# A nanobody against a DUF3168 protein from Micrococcaceae

The target is a DUF3168 domain-containing protein from Micrococcaceae, and the sequence used may be just one domain of it. The binding site joins a loop running from Trp37 to His40, another carrying His20 and Asn22, and the stretch from Ala80 to Leu92, which passes from loop into helix.

Target sequence: MTISTAQTRQGITDALTGIHPNVTIYTGTVPETVPSWGTHIKPYIGLWVTTSSDDPFARAVSGLADVDAVRISVQTQIVAADEVGVYQLADLVRELLTNRRIGTGVILPDTFQQENAYILTDTSVIPSRPYLPLMWTIETQ

The binder is a nanobody of 114 residues. Both chains are numbered sequentially, without an antibody numbering scheme.

Starting design: QVQLVESGGGLVQVGGSLRLSCVVSGSDLSRYLVGWYRQAPGKRREMVADITADGSPGYAGSVKGRFTISRDNAKKTSYLQMNNVKPEDTGVYYCRLQFLNDYWGQGTQVTVSS

Predicted starting complex, target first:
């Protein structure tokens, strides 16, 4: 059984929607201006879901069987006005997504990445924004 | 139960100063962004100043340079120092704890007399 990028993106978006009224979910591009309480941004989550696609033409040309036809990589970028807010939102996201079913798959943390993750600074906006990238995998049941 | 109690409001002359306090009970202030808002009669409640949990302040343009927000996490208190007050600063001032929980105080009246 396979799960599509679209089903995964929609399922995760649905799960994150309503996590909190003050939290906005962005799929893909995050606008330069986001909701704020005034001078400080409200927390938000950037969501990226990437899957490899099975290309029957490339498979037929190469003669190789592709036993790993679909791989799903999920990133949630946790953003808030300060590091305290980033960790508080990250705790909610971990509680919400860990072991959550999406179709025939289950969302699991990428434990190596998440255990080594640390808050980074997005200097492409002014004022700069702290963020924490958390990676997830989908395990097919 | 989280409670916020504002104090320090009252009558102040134009150009004068006033210091508002917001004392928080039932929670650890260090977990919250603190905001100060005001509402004049017939107007919407508006942000005046806010300060992140790690102490980074921000101000509305109408009060920048005149008001100073601060916090003392050990005393579970936020302060709003109001200097060079103007008639348009008249209103009820509220403190707010923000992020995943949204708590408001009862407000304290500030009246600027000419």
């Amino acid at each position: 059984m396979t799960i599509s990028t679209a089903q995964t993106r929609q399922g995760i978006t649905d799960a994150l929607t309503g996590i909190h009224p003050n939290v906005t979910i962005y799929t893909g591009t995050v606008p330069e201006t986001v909701p704020s309480w005034g001078t400080h941004i409200k927390p938000y989550i950037g969501l990226w879901v990437t899957t490899s696609s099975d290309d029957p033409f490339a498979r037929a040309v190469s003669g190789l069987a592709d036993v790993d036809a679909v791989r799903i990589s999920v990133q949630t970028q946790i953003v808030a006005a300060d590091e305290v807010g980033v960790y508080q939102l990250a705790d909610l996201v971990r509680e919400l997504l860990t072991n959550r079913r999406i179709g025939t798959g289950v969302i699991l943390p990428d434990t190596f990445q998440q255990e080594n993750a640390y808050i980074l600074t997005d200097t492409s906006v002014i004022p700069s924004r702290p963020y924490l990238p958390l990676m997830w995998t989908i395990e097919t049941q | 139960q989280v409670q916020l109690v504002e104090s320090g409001g009252g009558l102040v002359q134009v150009g004068g100063s006033l210091r508002l306090s917001c004392v928080v009970s039932g929670s650890d202030l260090s977990r919250y962004l603190v905001g100060w808002y005001r509402q004049a009669p017939g107007k919407r409640r508006e942000m005046v100043a806010d300060i992140t949990a790690d102490g980074s302040p921000g101000y509305a343009g109408s009060v920048k340079g005149r008001f100073t927000i601060s916090r003392d996490n050990a005393k579970k208190t936020s302060y709003l120092q109001m200097n060079n007050v103007k008639p348009e600063d008249t209103g009820v001032y509220y403190c707010r704890l923000q992020f995943l929980n949204d708590y408001w105080g009862q407000g304290t009246q500030v009246t600027v007399s000419s």

At the outset, the binder's CDR2 loop lies against target His40 and Asp82, while CDR1 and CDR3 both reach target Gln88. The structures are predictions, and each binding outcome is calculated from them rather than measured. Every round makes replacements in the template, the best design so far, and is judged against it.

## Round 1: Gly58 to Arg

Replacing Gly58 in CDR2 with Arg makes predicted binding weaker. The glycine only grazes target Thr39 and His40. The variant cannot be placed reliably on the target, so its contacts offer no explanation, and the starting design remains the template.

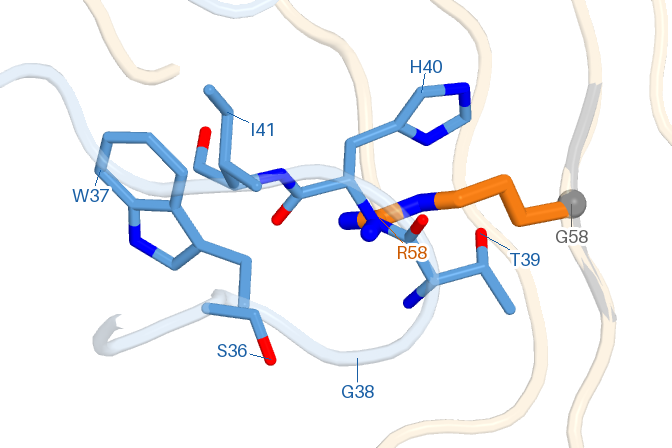
Gly58 to Arg, overlaid on the earlier design's pose near target Thr39 and His40, with the old residue gray, the new one orange and the target blue. Only one of the repeated predictions is pictured each time, with dashes for its possible hydrogen bonds; the text goes by what most predictions agree on, which may be fewer bonds.

## Round 2: Gln98 to Met

With Met in place of Gln98 in CDR3, predicted affinity rises. Both side chains rest against target Trp37. Methionine has a similar reach but lacks the polar amide, which plausibly makes it a better partner for the indole ring. Met98 enters the template.

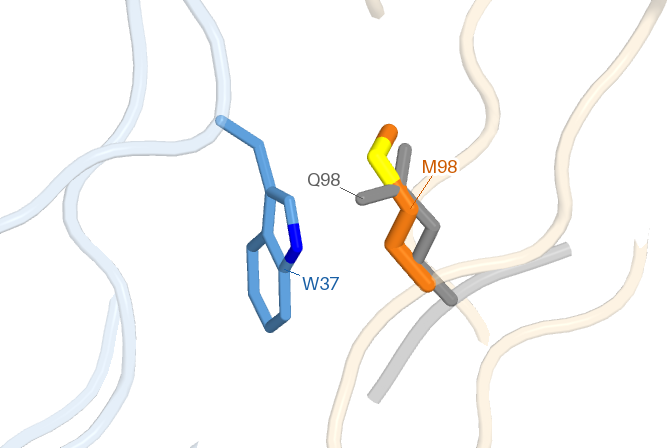
Gln98 to Met beside target Trp37.

## Round 3: Phe99 to Tyr

Changing Phe99 in CDR3 to Tyr gives much stronger predicted binding. Phenylalanine lies against target Pro43, Gly85 and Gln88. Tyrosine keeps Gly85 but shifts toward Asp82 and Val84, forming a hydrogen bond to Asp82. The added hydroxyl appears to give the ring a polar anchor, and Tyr99 is carried forward.

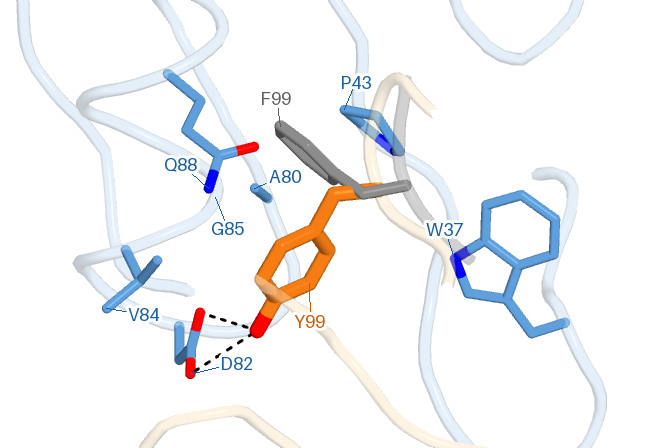
Phe99 to Tyr among target Pro43, Asp82, Val84, Gly85 and Gln88.

## Round 4: Pro57 to Tyr

Tyr in place of Pro57 in CDR2 leaves predicted affinity about the same. Proline brushes target His40, and the larger ring only skims His40 and Thr39. Binder Ser56 gains a hydrogen bond to His40 without evident benefit. The template keeps Pro57.

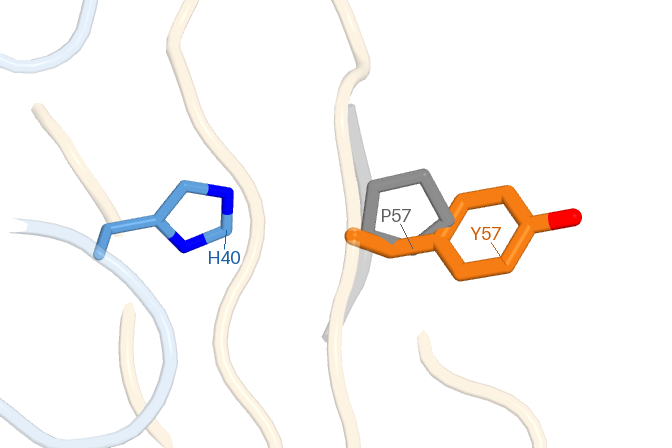
Pro57 to Tyr near target His40.

## Round 5: Asp50 to His

When Asp50 in CDR2 becomes His, predicted affinity falls sharply. The aspartate hydrogen-bonds to target Thr39 and His40, whereas the variant has no dependable pose. A bulkier, largely neutral ring probably cannot stand in for the carboxylate against this loop. Asp50 stays.

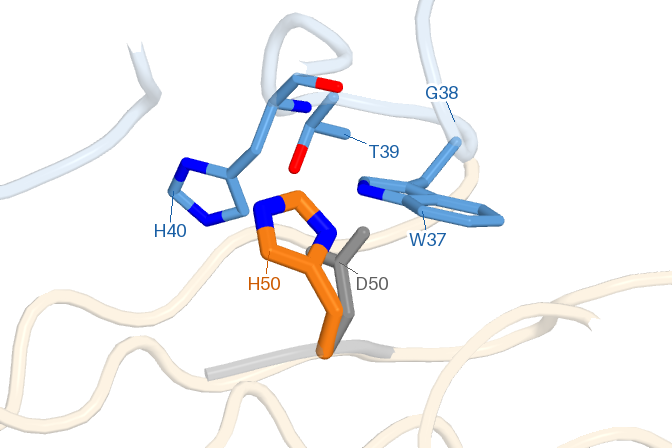
Asp50 to His, overlaid on the earlier design's pose beside target Trp37, Gly38, Thr39 and His40.

## Round 6: Gly58 to Ser

Replacing Gly58 with Ser makes the design far less likely to bind, by the model. Glycine's marginal contact with target Thr39 and His40 again gives way to an uncertain pose. Since a small side chain is disfavored as well as a large one, the position may need glycine's backbone freedom or lack room for any side chain. Gly58 is retained.

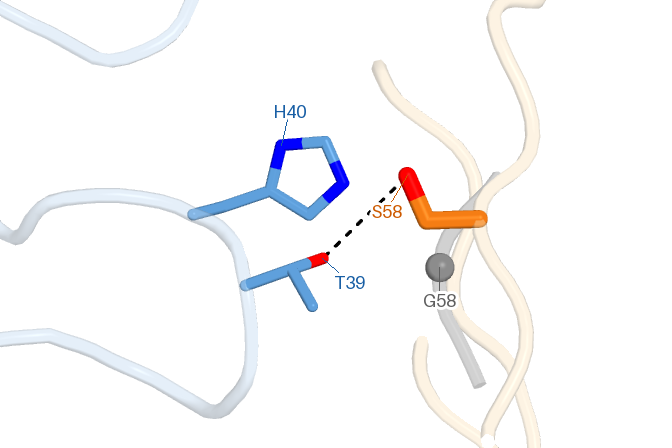
Gly58 to Ser near target Thr39 and His40.

## Round 7: Ser56 to Lys

Predicted binding is essentially unchanged when Ser56 in CDR2 becomes Lys. Both residues bond to target His40 through their backbone, which needs no particular side chain. Elsewhere, binder Tyr99 gains contacts with target Ala81 and Asp82, while binder Tyr37 loses a hydrogen bond to the backbone of target Trp37. Lysine is not adopted.

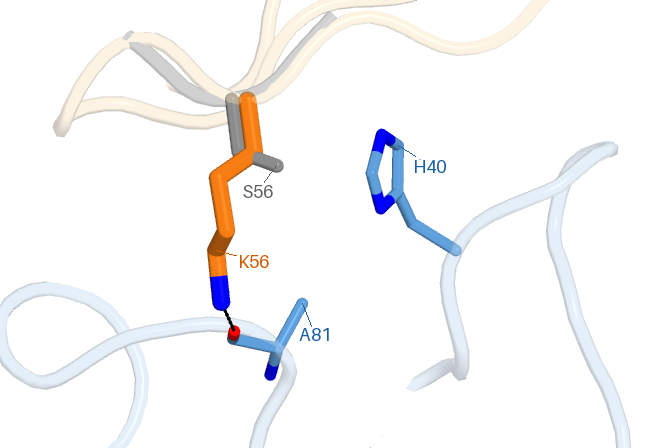
Ser56 to Lys with target His40 and Ala81.

## Round 8: Thr52 to Lys

The replacement of Thr52 in CDR2 with Lys is far inferior by the score. Lysine keeps threonine's contacts with target His40 and Asp82 and adds a hydrogen bond to the Ala81 backbone. However, binder Asp54 loses its hold on target Asp82, and binder Tyr37 its bond to target Trp37. The long side chain seems to unsettle the surrounding fit, so Thr52 remains.

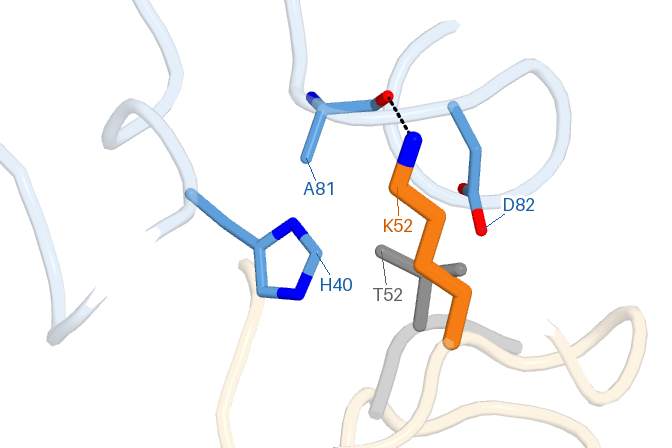
Thr52 to Lys among target His40, Ala81 and Asp82.

## Round 9: Leu100 to Tyr

Changing Leu100 in CDR3 to Tyr yields higher predicted affinity. Leucine bonds through its backbone to target His20 and nestles against His20, Gln88, Leu89 and Leu92. Tyrosine gives up Leu92 but reaches Pro43 and Gly85, hydrogen-bonding to the Gly85 backbone. Its neighbor Tyr99 leaves target Val84 and gains Ala80 and bonds to the backbone of Ala81 and Asp82. The two rings appear to complement each other, and Tyr100 joins the template.

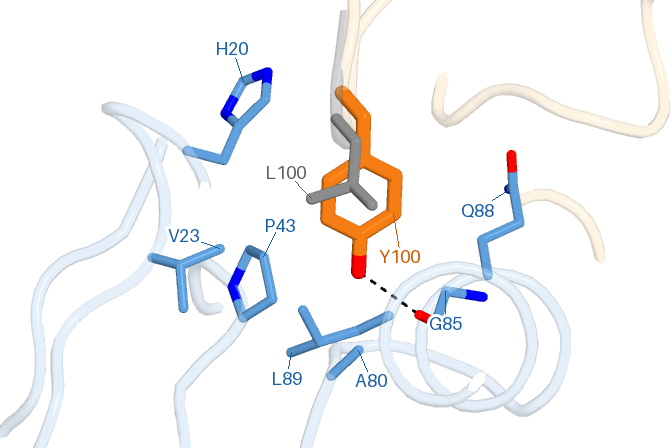
Leu100 to Tyr among target His20, Pro43, Gly85, Gln88 and Leu89.

## Round 10: Ser56 to His

With His replacing Ser56, predicted affinity holds steady. The backbone bond to target His40 persists, as it does with lysine, and the only added contact is between binder Asp50 and target Thr39. The position seems tolerant, and the template is unchanged.

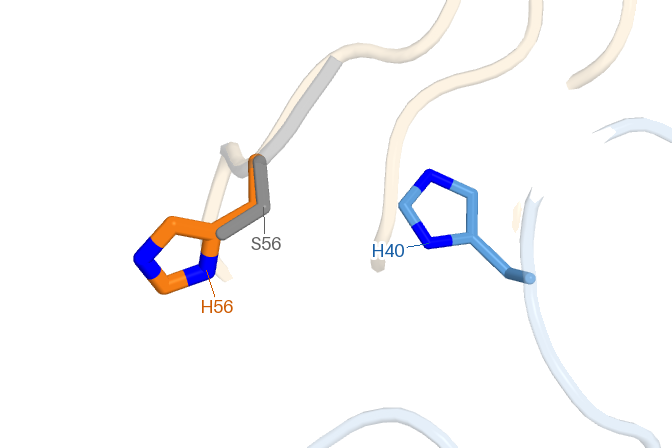
Ser56 to His beside target His40.

## Round 11: Ala53 to Arg

Replacing Ala53 in CDR2 with Arg makes predicted binding much weaker. Alanine touches target Val84 and bonds through its backbone to Asp82. Arginine keeps both interactions and adds a salt bridge to Asp82 and a hydrogen bond to Gln88. Yet binder Asp54 lets go of target Asp82, and binder Tyr99 trades target Trp37 for Gln88. As with lysine at position 52, the new bonds may not repay the disturbance to neighbors. Ala53 is kept.

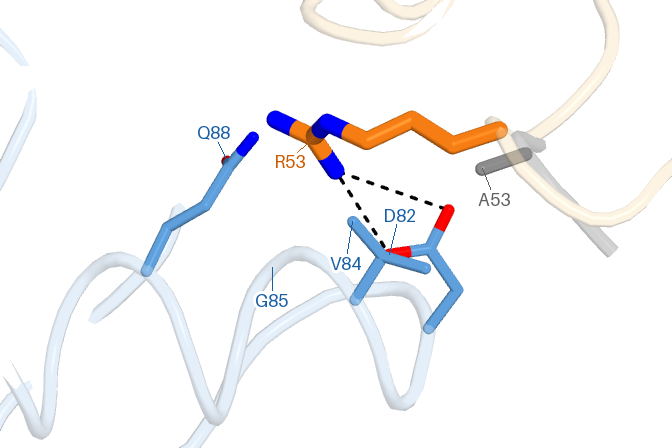
Ala53 to Arg near target Asp82, Val84, Gly85 and Gln88.

## Round 12: Arg31 to Leu, Asp54 to Val and Ser56 to Thr

Together, Arg31 to Leu in CDR1 and Asp54 to Val and Ser56 to Thr in CDR2 give stronger predicted binding. All three positions keep their backbone hydrogen bonds. Leu31 adds side-chain contact with target Gln88, and Thr56 does the same with His40. Val54 removes a negative charge close to target Asp82 and also touches Glu83. Meanwhile, binder Thr52 gains a hydrogen bond to Asp82, and binder Asp50 loses one to His40.

Closer packing and reduced repulsion are both plausible causes, but no single replacement can be credited. All three pass into the template.

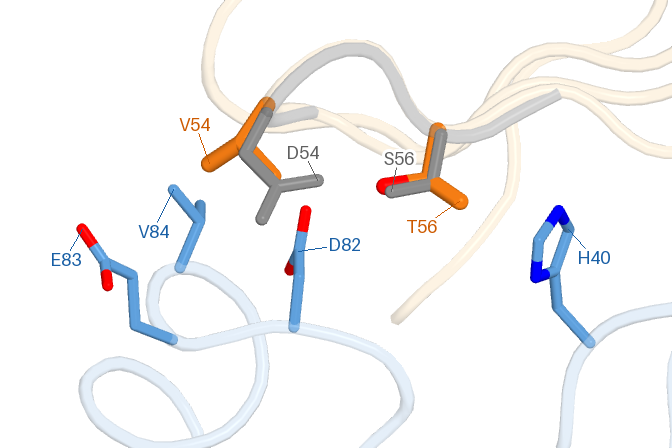
Asp54 to Val and Ser56 to Thr with target His40, Asp82, Glu83 and Val84.

## Round 13: Tyr99 to Phe

When Tyr99 returns to Phe, predicted affinity falls steeply. The hydrogen bonds to target Ala81 and Asp82 vanish, and the ring moves to Pro43, Gln88 and Leu89, the surface used by binder Tyr100. That residue in turn loses its packing against target His20 and Pro43 and its bond to Gly85. The hydroxyl of Tyr99 thus seems to keep both rings in place, and it is retained.

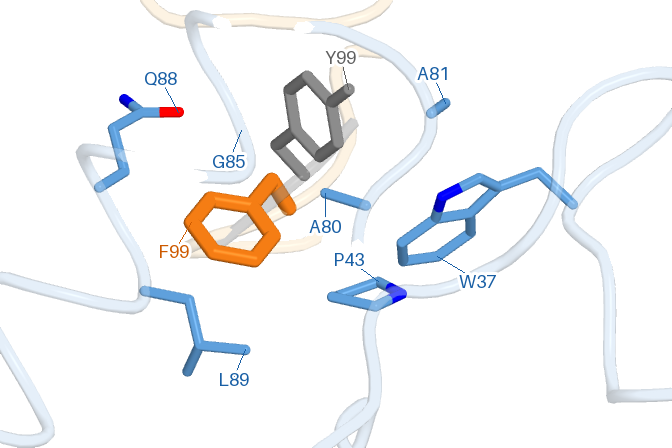
Tyr99 to Phe among target Trp37, Pro43, Ala80, Ala81, Gln88 and Leu89.

## Round 14: Arg96 to Val

Val in place of Arg96 in CDR3 gives lower predicted affinity. Arginine only grazes target Trp37, and valine makes no lasting contact. Although binder Tyr100 gains target Val23, Leu31 loses its packing against Gln88, and Tyr99 slips from Ala80 and Ala81. Arg96 may support the binding loops indirectly, and it stays.

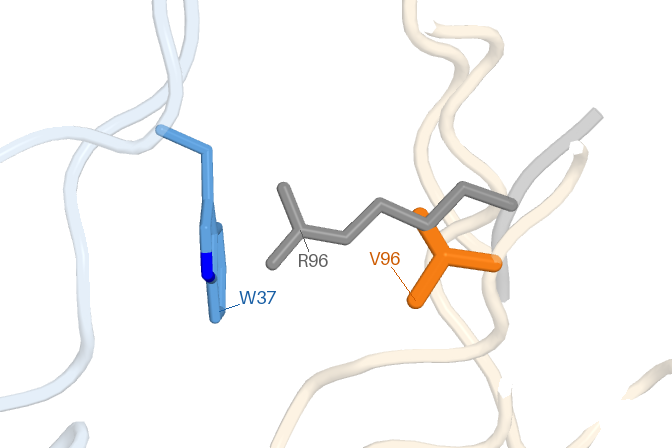
Arg96 to Val near target Trp37.

## Round 15: Met98 to Pro

Changing Met98 to Pro is far inferior by the score. Proline still touches target Trp37, and binder Asp50 regains its bond to His40, but Leu31 and Tyr99 suffer the same losses as in the previous round. Proline's constrained backbone probably distorts CDR3 just before the two tyrosines. Met98 is kept.

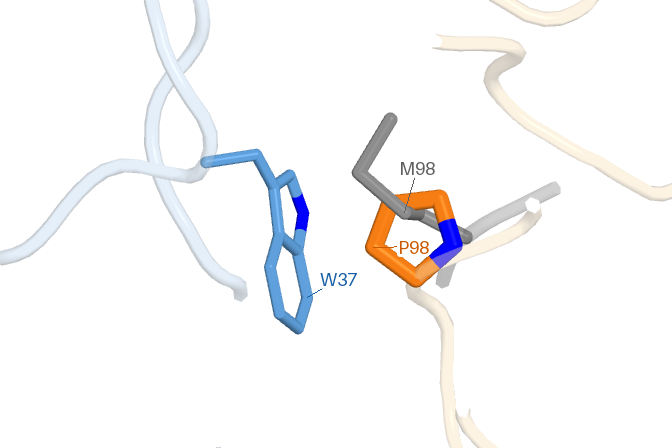
Met98 to Pro beside target Trp37.

## The final design

The best design is the template from round 12, carrying Leu31, Val54, Thr56, Met98, Tyr99 and Tyr100. Its predicted binding is much stronger than that of the starting design, and its interface is modelled with confidence.

Final sequence: QVQLVESGGGLVQVGGSLRLSCVVSGSDLSLYLVGWYRQAPGKRREMVADITAVGTPGYAGSVKGRFTISRDNAKKTSYLQMNNVKPEDTGVYYCRLMYYNDYWGQGTQVTVSS

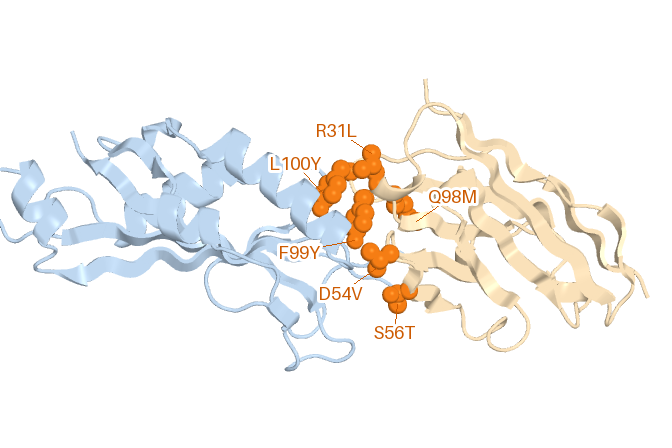
The whole final complex, with the target pale blue, the binder pale orange and the side chains that differ from the start as orange spheres.

## What this target wants from a binder

The predictions favor two adjacent tyrosines in CDR3. Tyr99 hydrogen-bonds to target Ala81 and Asp82, while Tyr100 spans the surface from His20 to Leu89 and bonds to Gly85. Beside them, a flexible, nonpolar methionine at position 98 suits target Trp37, and Arg96 is worth preserving despite its marginal contact.

In CDR2, the predictions favor Asp50 against target Thr39 and His40, compact Thr52 and Ala53 beside target Asp82, and glycine at 58. Leu31, Val54 and Thr56 are favored as a set, while positions 56 and 57 tolerate the larger residues tried. They argue against long cationic side chains at 52 or 53, histidine at 50, proline at 98, a side chain at 58, and loss of the hydroxyl at 99. An added hydrogen bond or salt bridge appears to be of little value here if it displaces the neighboring contacts.